Interviewer: The target is the transcriptional regulator MntR from Caldisericota, or possibly one domain of it: MQYTKSIEDYLEAIFVVREQKGYVRVKDIADLLNVKLPSVTEIIKKMQESGLIEHTPYGEIKLTEIGENVGRNVWQKHKALYEFLKDYLKVDDDTAFKEACLIEHSVSQDTIEKLKEFLKNLEEK

The starting binder is an antibody Fv: VH: QVQLVQSGAEVKKPGASVKVSCKASGYDFKDYMINWMRQAPGQGLEWMGWIHAKSGILKYADKFQGRVTFTLDTSISTAYMELSRLRSDDTAVYYCARNLWKNFYPFYWGQGTLVTVSS VL: DVVMTQSPLSLPVTLGQPASISCRSSQSLVDNWGNNELHWYLQKPGQSPQLLIYKASNRFSGVPDRFSGSGSGTDFTLKISRVEAEDVGVYYCMQTRYPSYTFGQGTKLEIK

A model of the two together, with the target as the first chain:
């Protein structure tokens, strides 16, 4: 399944915040992504209707299995791309982070797995 | 060049509070977290917690819960750590360090702030 | 809390010789996605700590290739292939798998 860049950014943010502090509130995502609460609330509704999250009013946001897979996969793509840009291409940290955040939505999981394998073979020399 | 510049050394009496500042310099368009660590003289490093520099999402280490407060002034790109009810064993160099919010390892550290607690 | 144990705590090394530092954790540092949340820092005399290796084996930007990290789960190693005078200082491992994050006790590397 393909999701928009915006949906992927939200699911990745929800996933990362959950890994860091154990629970996720709408305000956490609004603050992290620097968007206004009404806009975040609207997208939260859309993601809930699409089966990507579960959310009760004033409650925490919980990822469904599908939402978690999407958020985790985008995050793992980010990390592989960031490592490649920073450590192999020697792009500075700020640029590598920004570009990884953009590229992660435009590459397949298969491409990322092949990139990781390629980088592993280079290091074994 | 990205720098984290901390406030100067402080001498405090037991029972007082100290507030250490950590200012990011230069332009910075990436999302980041500020970690706080300390190092008692001749001892190892101890993590105190982190705060997201823009959003204010935070986590305190259990040991400091109830005594430490992290705050931000985003208009001047500055994070603050306040430690209350100081004891002599709070004498340490206090560090801020930053990382990207999608990564969990600090990679740029401030110069450190010596806080001495003595009666 | 995850206890991080470094060995040796003191490491005198002849200039130009290899060095190896061990770090063991009381719990596995592998996250649900296969990443080892174990990092290595060097604190040179009178300086702030600096990142050397992140996620067990990745050299941070600007770190010489004589530094390498390896290991997984609970056992990790930092190696210096040829020690230089500028490598003197205290080396720390840090785990970021489980809050509260914790450091090893440090390994003091000295040129003998």
């Amino acid at each position: 399944m393909q999701y928009t860049k915006s949906i992927e950014d939200y699911l990745e943010a929800i996933f990362v915040v959950r890994e860091q502090k154990g629970y996720v509130r709408v305000k956490d995502i609004a603050d992290l992504l620097n968007v206004k609460l009404p806009s975040v609330t609207e997208i939260i509704k859309k993601m809930q209707e699409s089966g990507l999250i579960e959310h009760t009013p004033y409650g925490e946001i919980k990822l469904t299995e599908i939402g978690e897979n999407v958020g985790r996969n985008v995050w793992q793509k980010h990390k592989a791309l960031y490592e490649f840009l920073k450590d192999y291409l020697k792009v500075d940290d700020d640029t590598a982070f920004k570009e990884a955040c953009l590229i992660e939505h435009s590459v397949s999981q298969d491409t990322i797995e092949k990139l990781k394998e390629f980088l592993k073979n280079l290091e074994e020399k | 060049q990205v720098q984290l510049v901390q406030s100067g050394a402080e001498v405090k009496k037991p029972g007082a509070s100290v507030k250490v500042s950590c200012k990011a310099s230069g332009y910075d368009f990436k999302d980041y977290m500020i970690n706080w660590m300390r190092q008692a003289p001749g001892q190892g490093l101890e993590w105190m917690g982190w705060i997201h520099a823009k959003s204010g999402i935070l986590k305190y280490a259990d040991k400091f819960q109830g005594r430490v407060t992290f705050t931000l002034d985003t208009s001047i790109s500055t994070a603050y750590m306040e430690l209350s009810r100081l004891r002599s064993d709070d004498t340490a160099v206090y560090y801020c360090a930053r990382n990207l919010w999608k990564n969990f390892y600090p990679f740029y550290w401030g110069q450190g702030t010596l806080v001495t607690v003595s009666s | 809390d995850v206890v991080m144990t470094q060995s040796p705590l003191s490491l005198p090394v002849t200039l130009g010789q290899p060095a190896s530092i061990s770090c063991r954790s009381s719990q596995s540092l592998v996250d649900n996605w296969g990443n080892n949340e174990l990092h290595w820092y060097l604190q040179k005399p009178g300086q702030s700590p600096q990142l050397l290796i992140y996620k067990a084996s990745n050299r941070f930007s600007g770190v010489p290739d004589r530094f390498s990290g390896s290991g997984s789960g609970t056992d990790f190693t930092l190696k210096i292939s040829r020690v230089e005078a500028e490598d003197v200082g205290v080396y720390y491992c840090m785990q970021t798998r489980y809050p509260s994050y914790t450091f090893g006790q440090g390994t003091k590397l000295e040129i003998k």

Where on the target are we looking?

Designer: At a mostly helical surface, drawn from target residues E12 to N34 and R72 to E104, where aromatic side chains lie among acids and lysines. The structures and binding effects we discuss are all computed predictions, not experimental findings. Binder residues carry a VH or VL label, and numbering runs sequentially along each chain instead of following an antibody scheme. Each step is compared with the incumbent, the best design so far.

Interviewer: With VL N32->S, in CDR-L1, is binding tightened or loosened?

Designer: Tightened, by the look of the prediction. The starting design cannot be placed reliably on the target, whereas this one can, with the serine brushing target F15 and R72. A smaller side chain may fit more easily there, though such light contact is a thin explanation. The edit is kept.

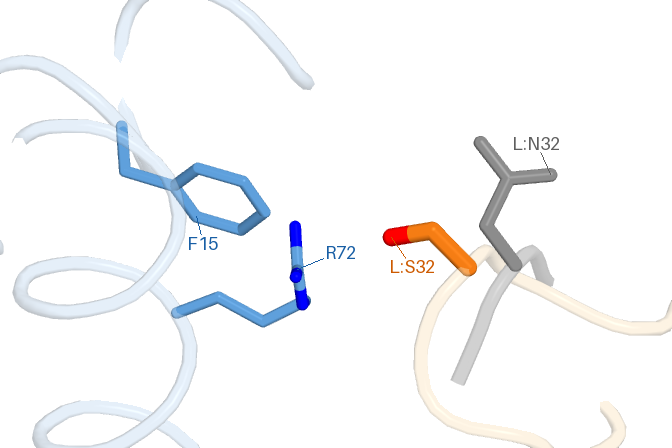
VL N32->S beside target F15 and R72, with the old side chain in gray, the new one in orange and target residues in blue. Throughout, dashed lines are the polar contacts of just the one model drawn; the description keeps to bonds found in a majority of the models.

Interviewer: Compared with the incumbent, does VH K102->V in CDR-H3 improve binding?

Designer: No, predicted binding declines sharply. The lysine forms salt bridges with target E12 and E104, lies against E12, H78 and F97, and has a backbone hydrogen bond to W75. With valine, the binder has no dependable placement. A short, uncharged branch cannot pair with those acids, which probably removes an anchor. Lysine stays.

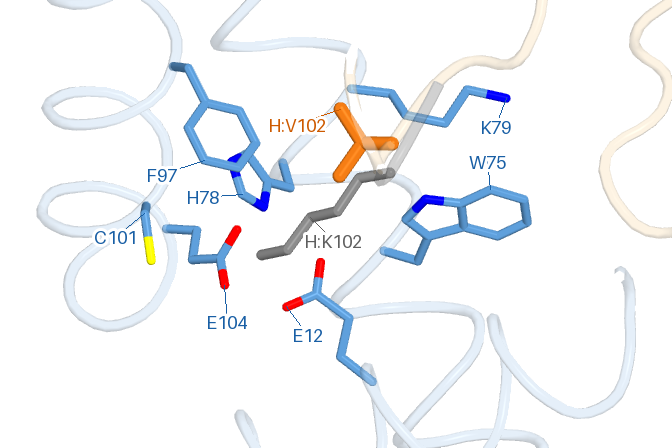
VH K102->V among target E12, W75, H78, F97 and E104.

Interviewer: What consequence does VL P99->N, in CDR-L3, have for binding?

Designer: Modelled binding becomes weaker. Proline only grazes target Q20, yet the asparagine variant's position on the target is uncertain. That contact hardly accounts for the loss; perhaps proline's rigid ring holds the loop in shape. The incumbent stands.

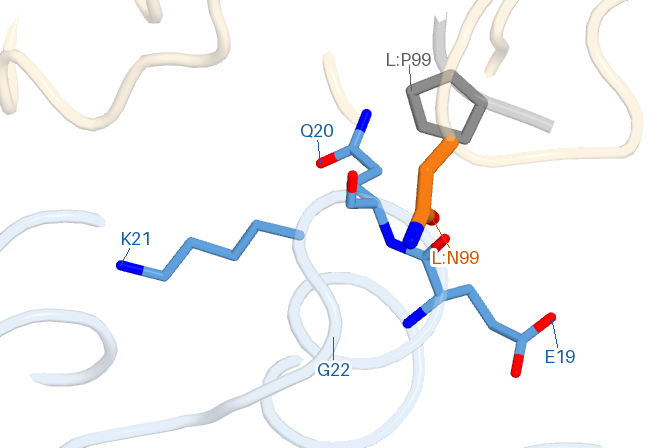
VL P99->N near target E19, Q20 and K21.

Interviewer: Would VH L100->E/VL S32->G be a stronger or a weaker candidate?

Designer: Far weaker, the prediction suggests. The CDR-H3 leucine rests against target Y82 and F97, and the serine skims target F15 and R72. After both edits, no convincing complex emerges. Burying a charge against aromatic rings could be costly, and glycine could loosen CDR-L1, but the effects cannot be separated. Neither edit is kept.

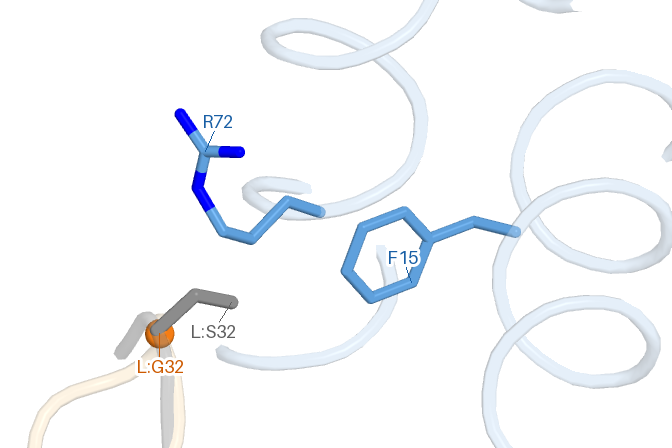
VL S32->G near target F15 and R72, with the variant laid onto the earlier design's pose.

Interviewer: Does VH D31->L, in CDR-H1, leave binding unchanged?

Designer: No, predicted binding goes up. The aspartate touches target F97 but sits near another acid, target D94. Leucine nestles against target D94, F97 and K98, plausibly replacing repulsion with nonpolar contact. VH D28 also trades its own charge conflict with target D94 for a backbone hydrogen bond. Further off, VH H52 gains a hydrogen bond to target Q20, and VH K54 meets target N34. This becomes the incumbent.

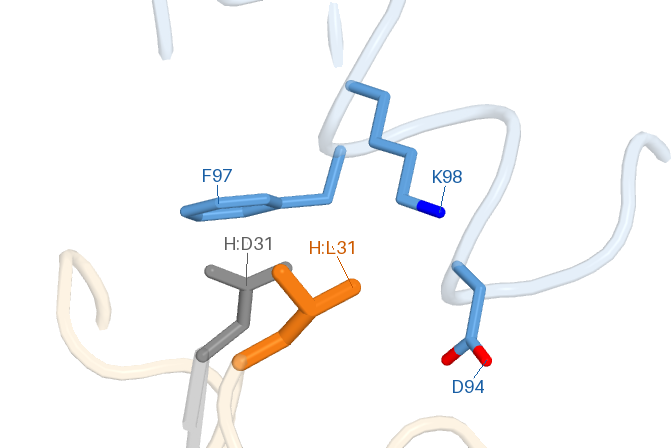
VH D31->L beside target D94, F97 and K98.

Interviewer: Does VL W33->V, in CDR-L1, tighten or loosen binding?

Designer: It tightens it, as modelled. Tryptophan spreads across target F15, E19, R72, W75 and Q76, while valine retains R72, W75 and Q76. The smaller residue may let its neighbours settle, since VL D31 gains a salt bridge with target K79 and VL S32 a hydrogen bond to target E19. Target Q20 loses its hydrogen bond with VH H52 and its backbone one with VH W101, but valine carries forward.

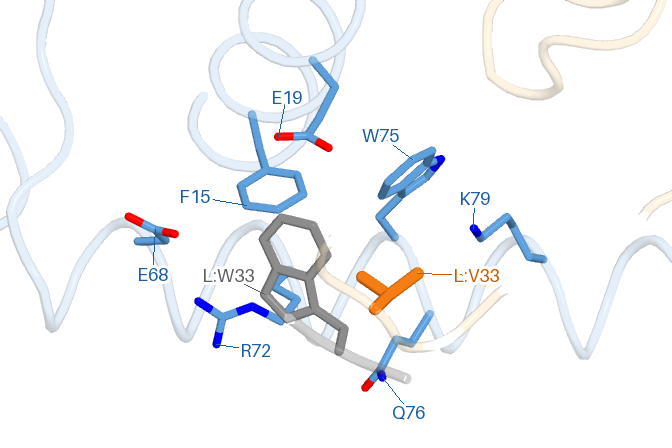
VL W33->V among target F15, E19, R72, W75, Q76 and K79.

Interviewer: Against the incumbent, does VH L100->I/VL E37->R improve binding?

Designer: No, expected binding falls steeply. Beforehand, leucine contacts target Y82 and F97, and the CDR-L1 glutamate just reaches target K79; afterwards, the binding arrangement is unresolved. Isoleucine branches nearer the backbone and may fit poorly, while arginine may repel the target lysine. Both paired steps that replace VH L100 fare badly, but neither isolates it. These edits are dropped.

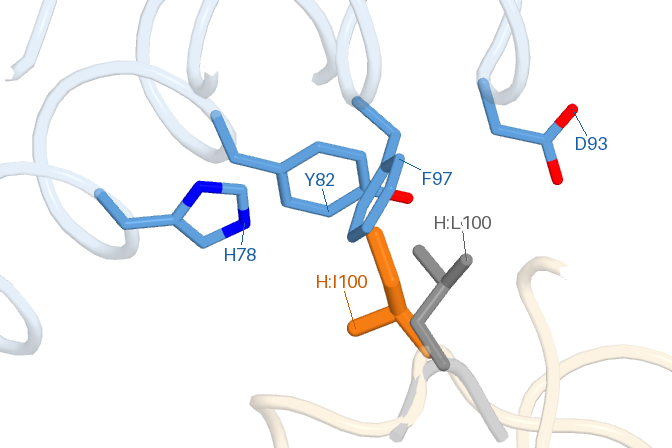
VH L100->I near target H78, Y82, D93 and F97.

Interviewer: What does VH S55->N, in CDR-H2, do to binding?

Designer: Binding is predicted to weaken. Both serine and asparagine sit against target D31, so the contacts do not explain the difference. The larger amide may be harder to accommodate. Serine remains.

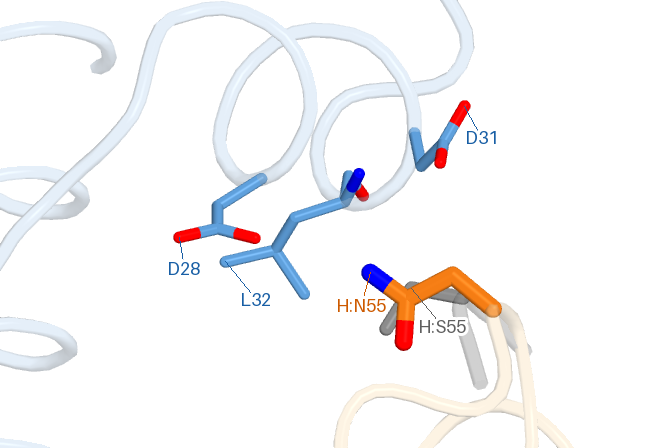
VH S55->N beside target D28, D31 and L32.

Interviewer: Would VH Y32->W, in CDR-H1, make a stronger or a weaker candidate?

Designer: Neither; it seems equivalent in the prediction. Either residue hydrogen-bonds to target D94. Tryptophan adds contact with target D93, which VH Y108 now also touches and hydrogen-bonds to. However, the salt bridges from VH R98 to target D93 and from VL K55 to target E83 disappear. The gains and losses may cancel, and tyrosine stays.

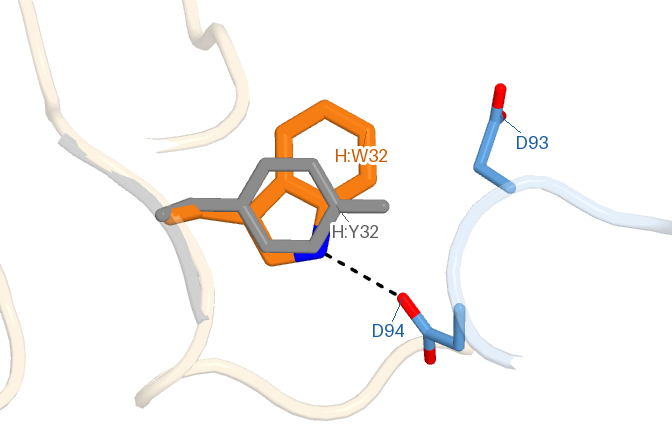
VH Y32->W beside target D93 and D94.

Interviewer: Does VH M33->N/VL N35->D leave binding unchanged?

Designer: No, computed binding goes up. In CDR-H1, methionine's packing against target Q20 dwindles to a light touch with asparagine. In CDR-L1, a marginal contact with target K79 becomes a salt bridge through the new aspartate, while VL S32 loses its hydrogen bond to target E19. Charge pairing is a plausible reason for the gain, but neither edit appears alone. Both enter the incumbent.

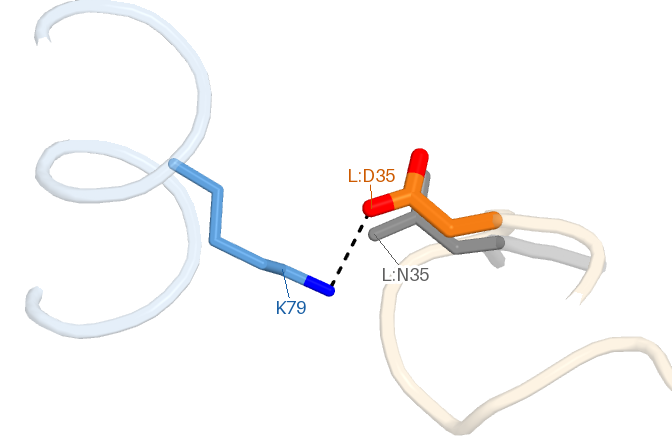
VL N35->D beside target K79.

Interviewer: Is binding preserved, improved or reduced following VH F107->D, in CDR-H3?

Designer: Improved, according to the prediction. The local contacts do not explain it: phenylalanine leans on target D93, whereas aspartate puts like charges close together. Elsewhere, VH K102 gains packing with target C101, VL S32 with target R72 and VL V33 with target K79, while VL Y54 loses packing with target D87. A small shift across the interface may outweigh the repulsion. Aspartate is kept.

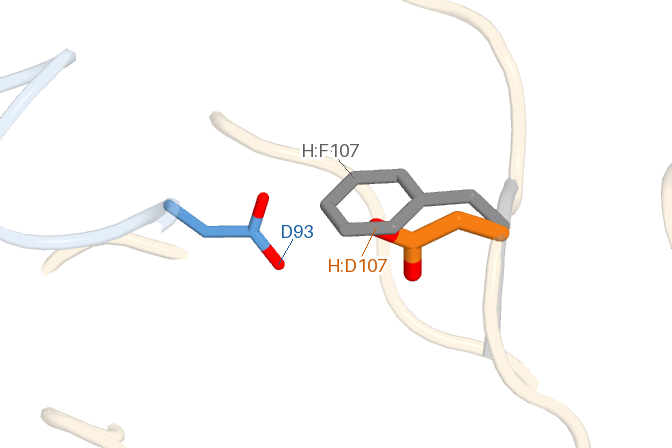
VH F107->D beside target D93.

Interviewer: With VL A56->G, in CDR-L2, is binding tightened or loosened?

Designer: Seemingly neither, as modelled. Neither residue makes lasting contact with the target, so losing the methyl group probably matters little. VH K54 picks up contact with target N34, and VL S32 loses its packing against target R72. The incumbent keeps alanine.

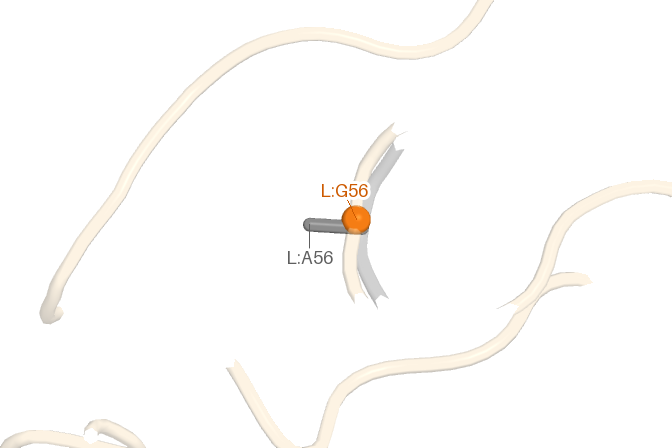
VL A56->G, with no target residue close enough to be drawn.

Interviewer: Does the framework edit VL Y54->T improve on the incumbent?

Designer: No, predicted binding is on a par. Tyrosine hydrogen-bonds to target D87, while the shorter threonine has no consistent partner. VH K54 again gains contact with target N34. The hydrogen bond appears dispensable or compensated, and the edit is not adopted.

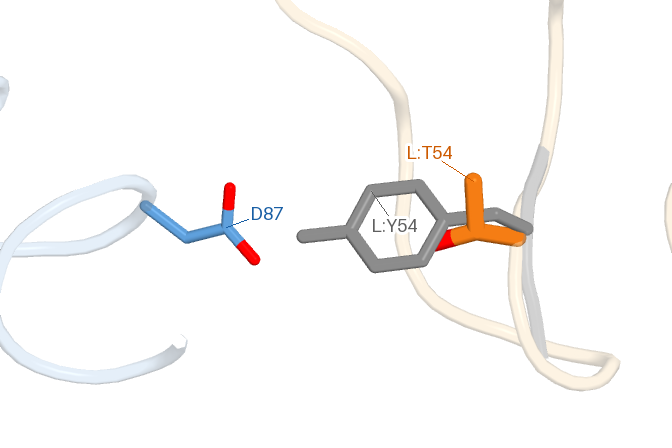
VL Y54->T near target D87.

Interviewer: What consequence does VL Y101->T, in CDR-L3, have for binding?

Designer: None to speak of; expected binding is about the same. Tyrosine's faint contact with target Q20 disappears, as does the packing of VL S32 against target F15. Meanwhile VH W50 and VL P99 meet target K21, and VH K54 meets target N34. The ring seems to contribute little, but the incumbent stands.

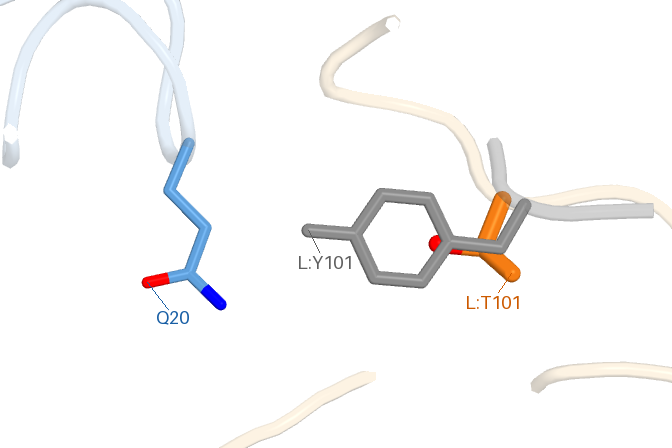
VL Y101->T near target Q20.

Interviewer: Which design comes out best overall?

Designer: The one carrying VH D31->L/VH M33->N/VH F107->D/VL N32->S/VL W33->V/VL N35->D. It is predicted to bind far better than the start, with a confidently modelled interface. Its sequence is: VH: QVQLVQSGAEVKKPGASVKVSCKASGYDFKLYNINWMRQAPGQGLEWMGWIHAKSGILKYADKFQGRVTFTLDTSISTAYMELSRLRSDDTAVYYCARNLWKNFYPDYWGQGTLVTVSS VL: DVVMTQSPLSLPVTLGQPASISCRSSQSLVDSVGDNELHWYLQKPGQSPQLLIYKASNRFSGVPDRFSGSGSGTDFTLKISRVEAEDVGVYYCMQTRYPSYTFGQGTKLEIK

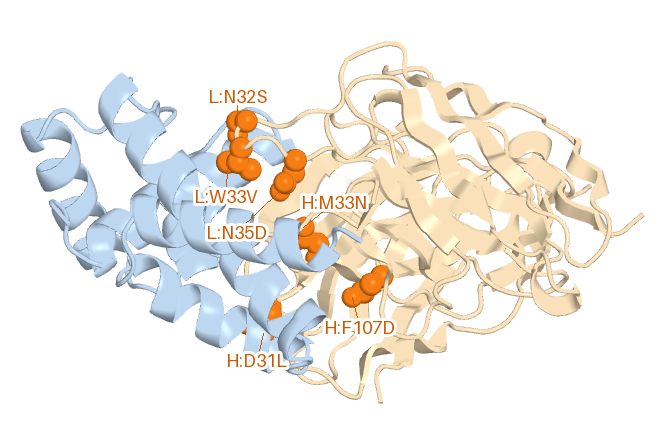
The whole final complex, with the target in pale blue, the binder in pale orange and side chains that differ from the start as orange spheres.

Interviewer: What does this target want from a binder?

Designer: The predictions favor a CDR-H3 with a long, positive side chain at VH 102, reaching target E12 and E104, flanked by hydrophobic residues. VH L100 covers target Y82 and F97, while VH W101 and VH F104 lie around target V16, although the case for those two aromatics rests on contacts alone. In CDR-H1, leucine is favored over an acid at VH 31, beside target D94 and F97.

In CDR-L1, they favor compact residues, serine at VL 32 and valine at VL 33, with acids at VL 31, 35 and 37 surrounding target K79. Aspartate is preferred to phenylalanine at VH 107 despite target D93, so local charge alone is an incomplete guide. VH 32 and VL 54, 56 and 101 tolerate the replacements discussed.

The predictions argue against valine at VH 102, against asparagine in place of VH S55 or VL P99, and against replacing VH L100 with glutamate or isoleucine, at least alongside glycine at VL 32 or arginine at VL 37, respectively.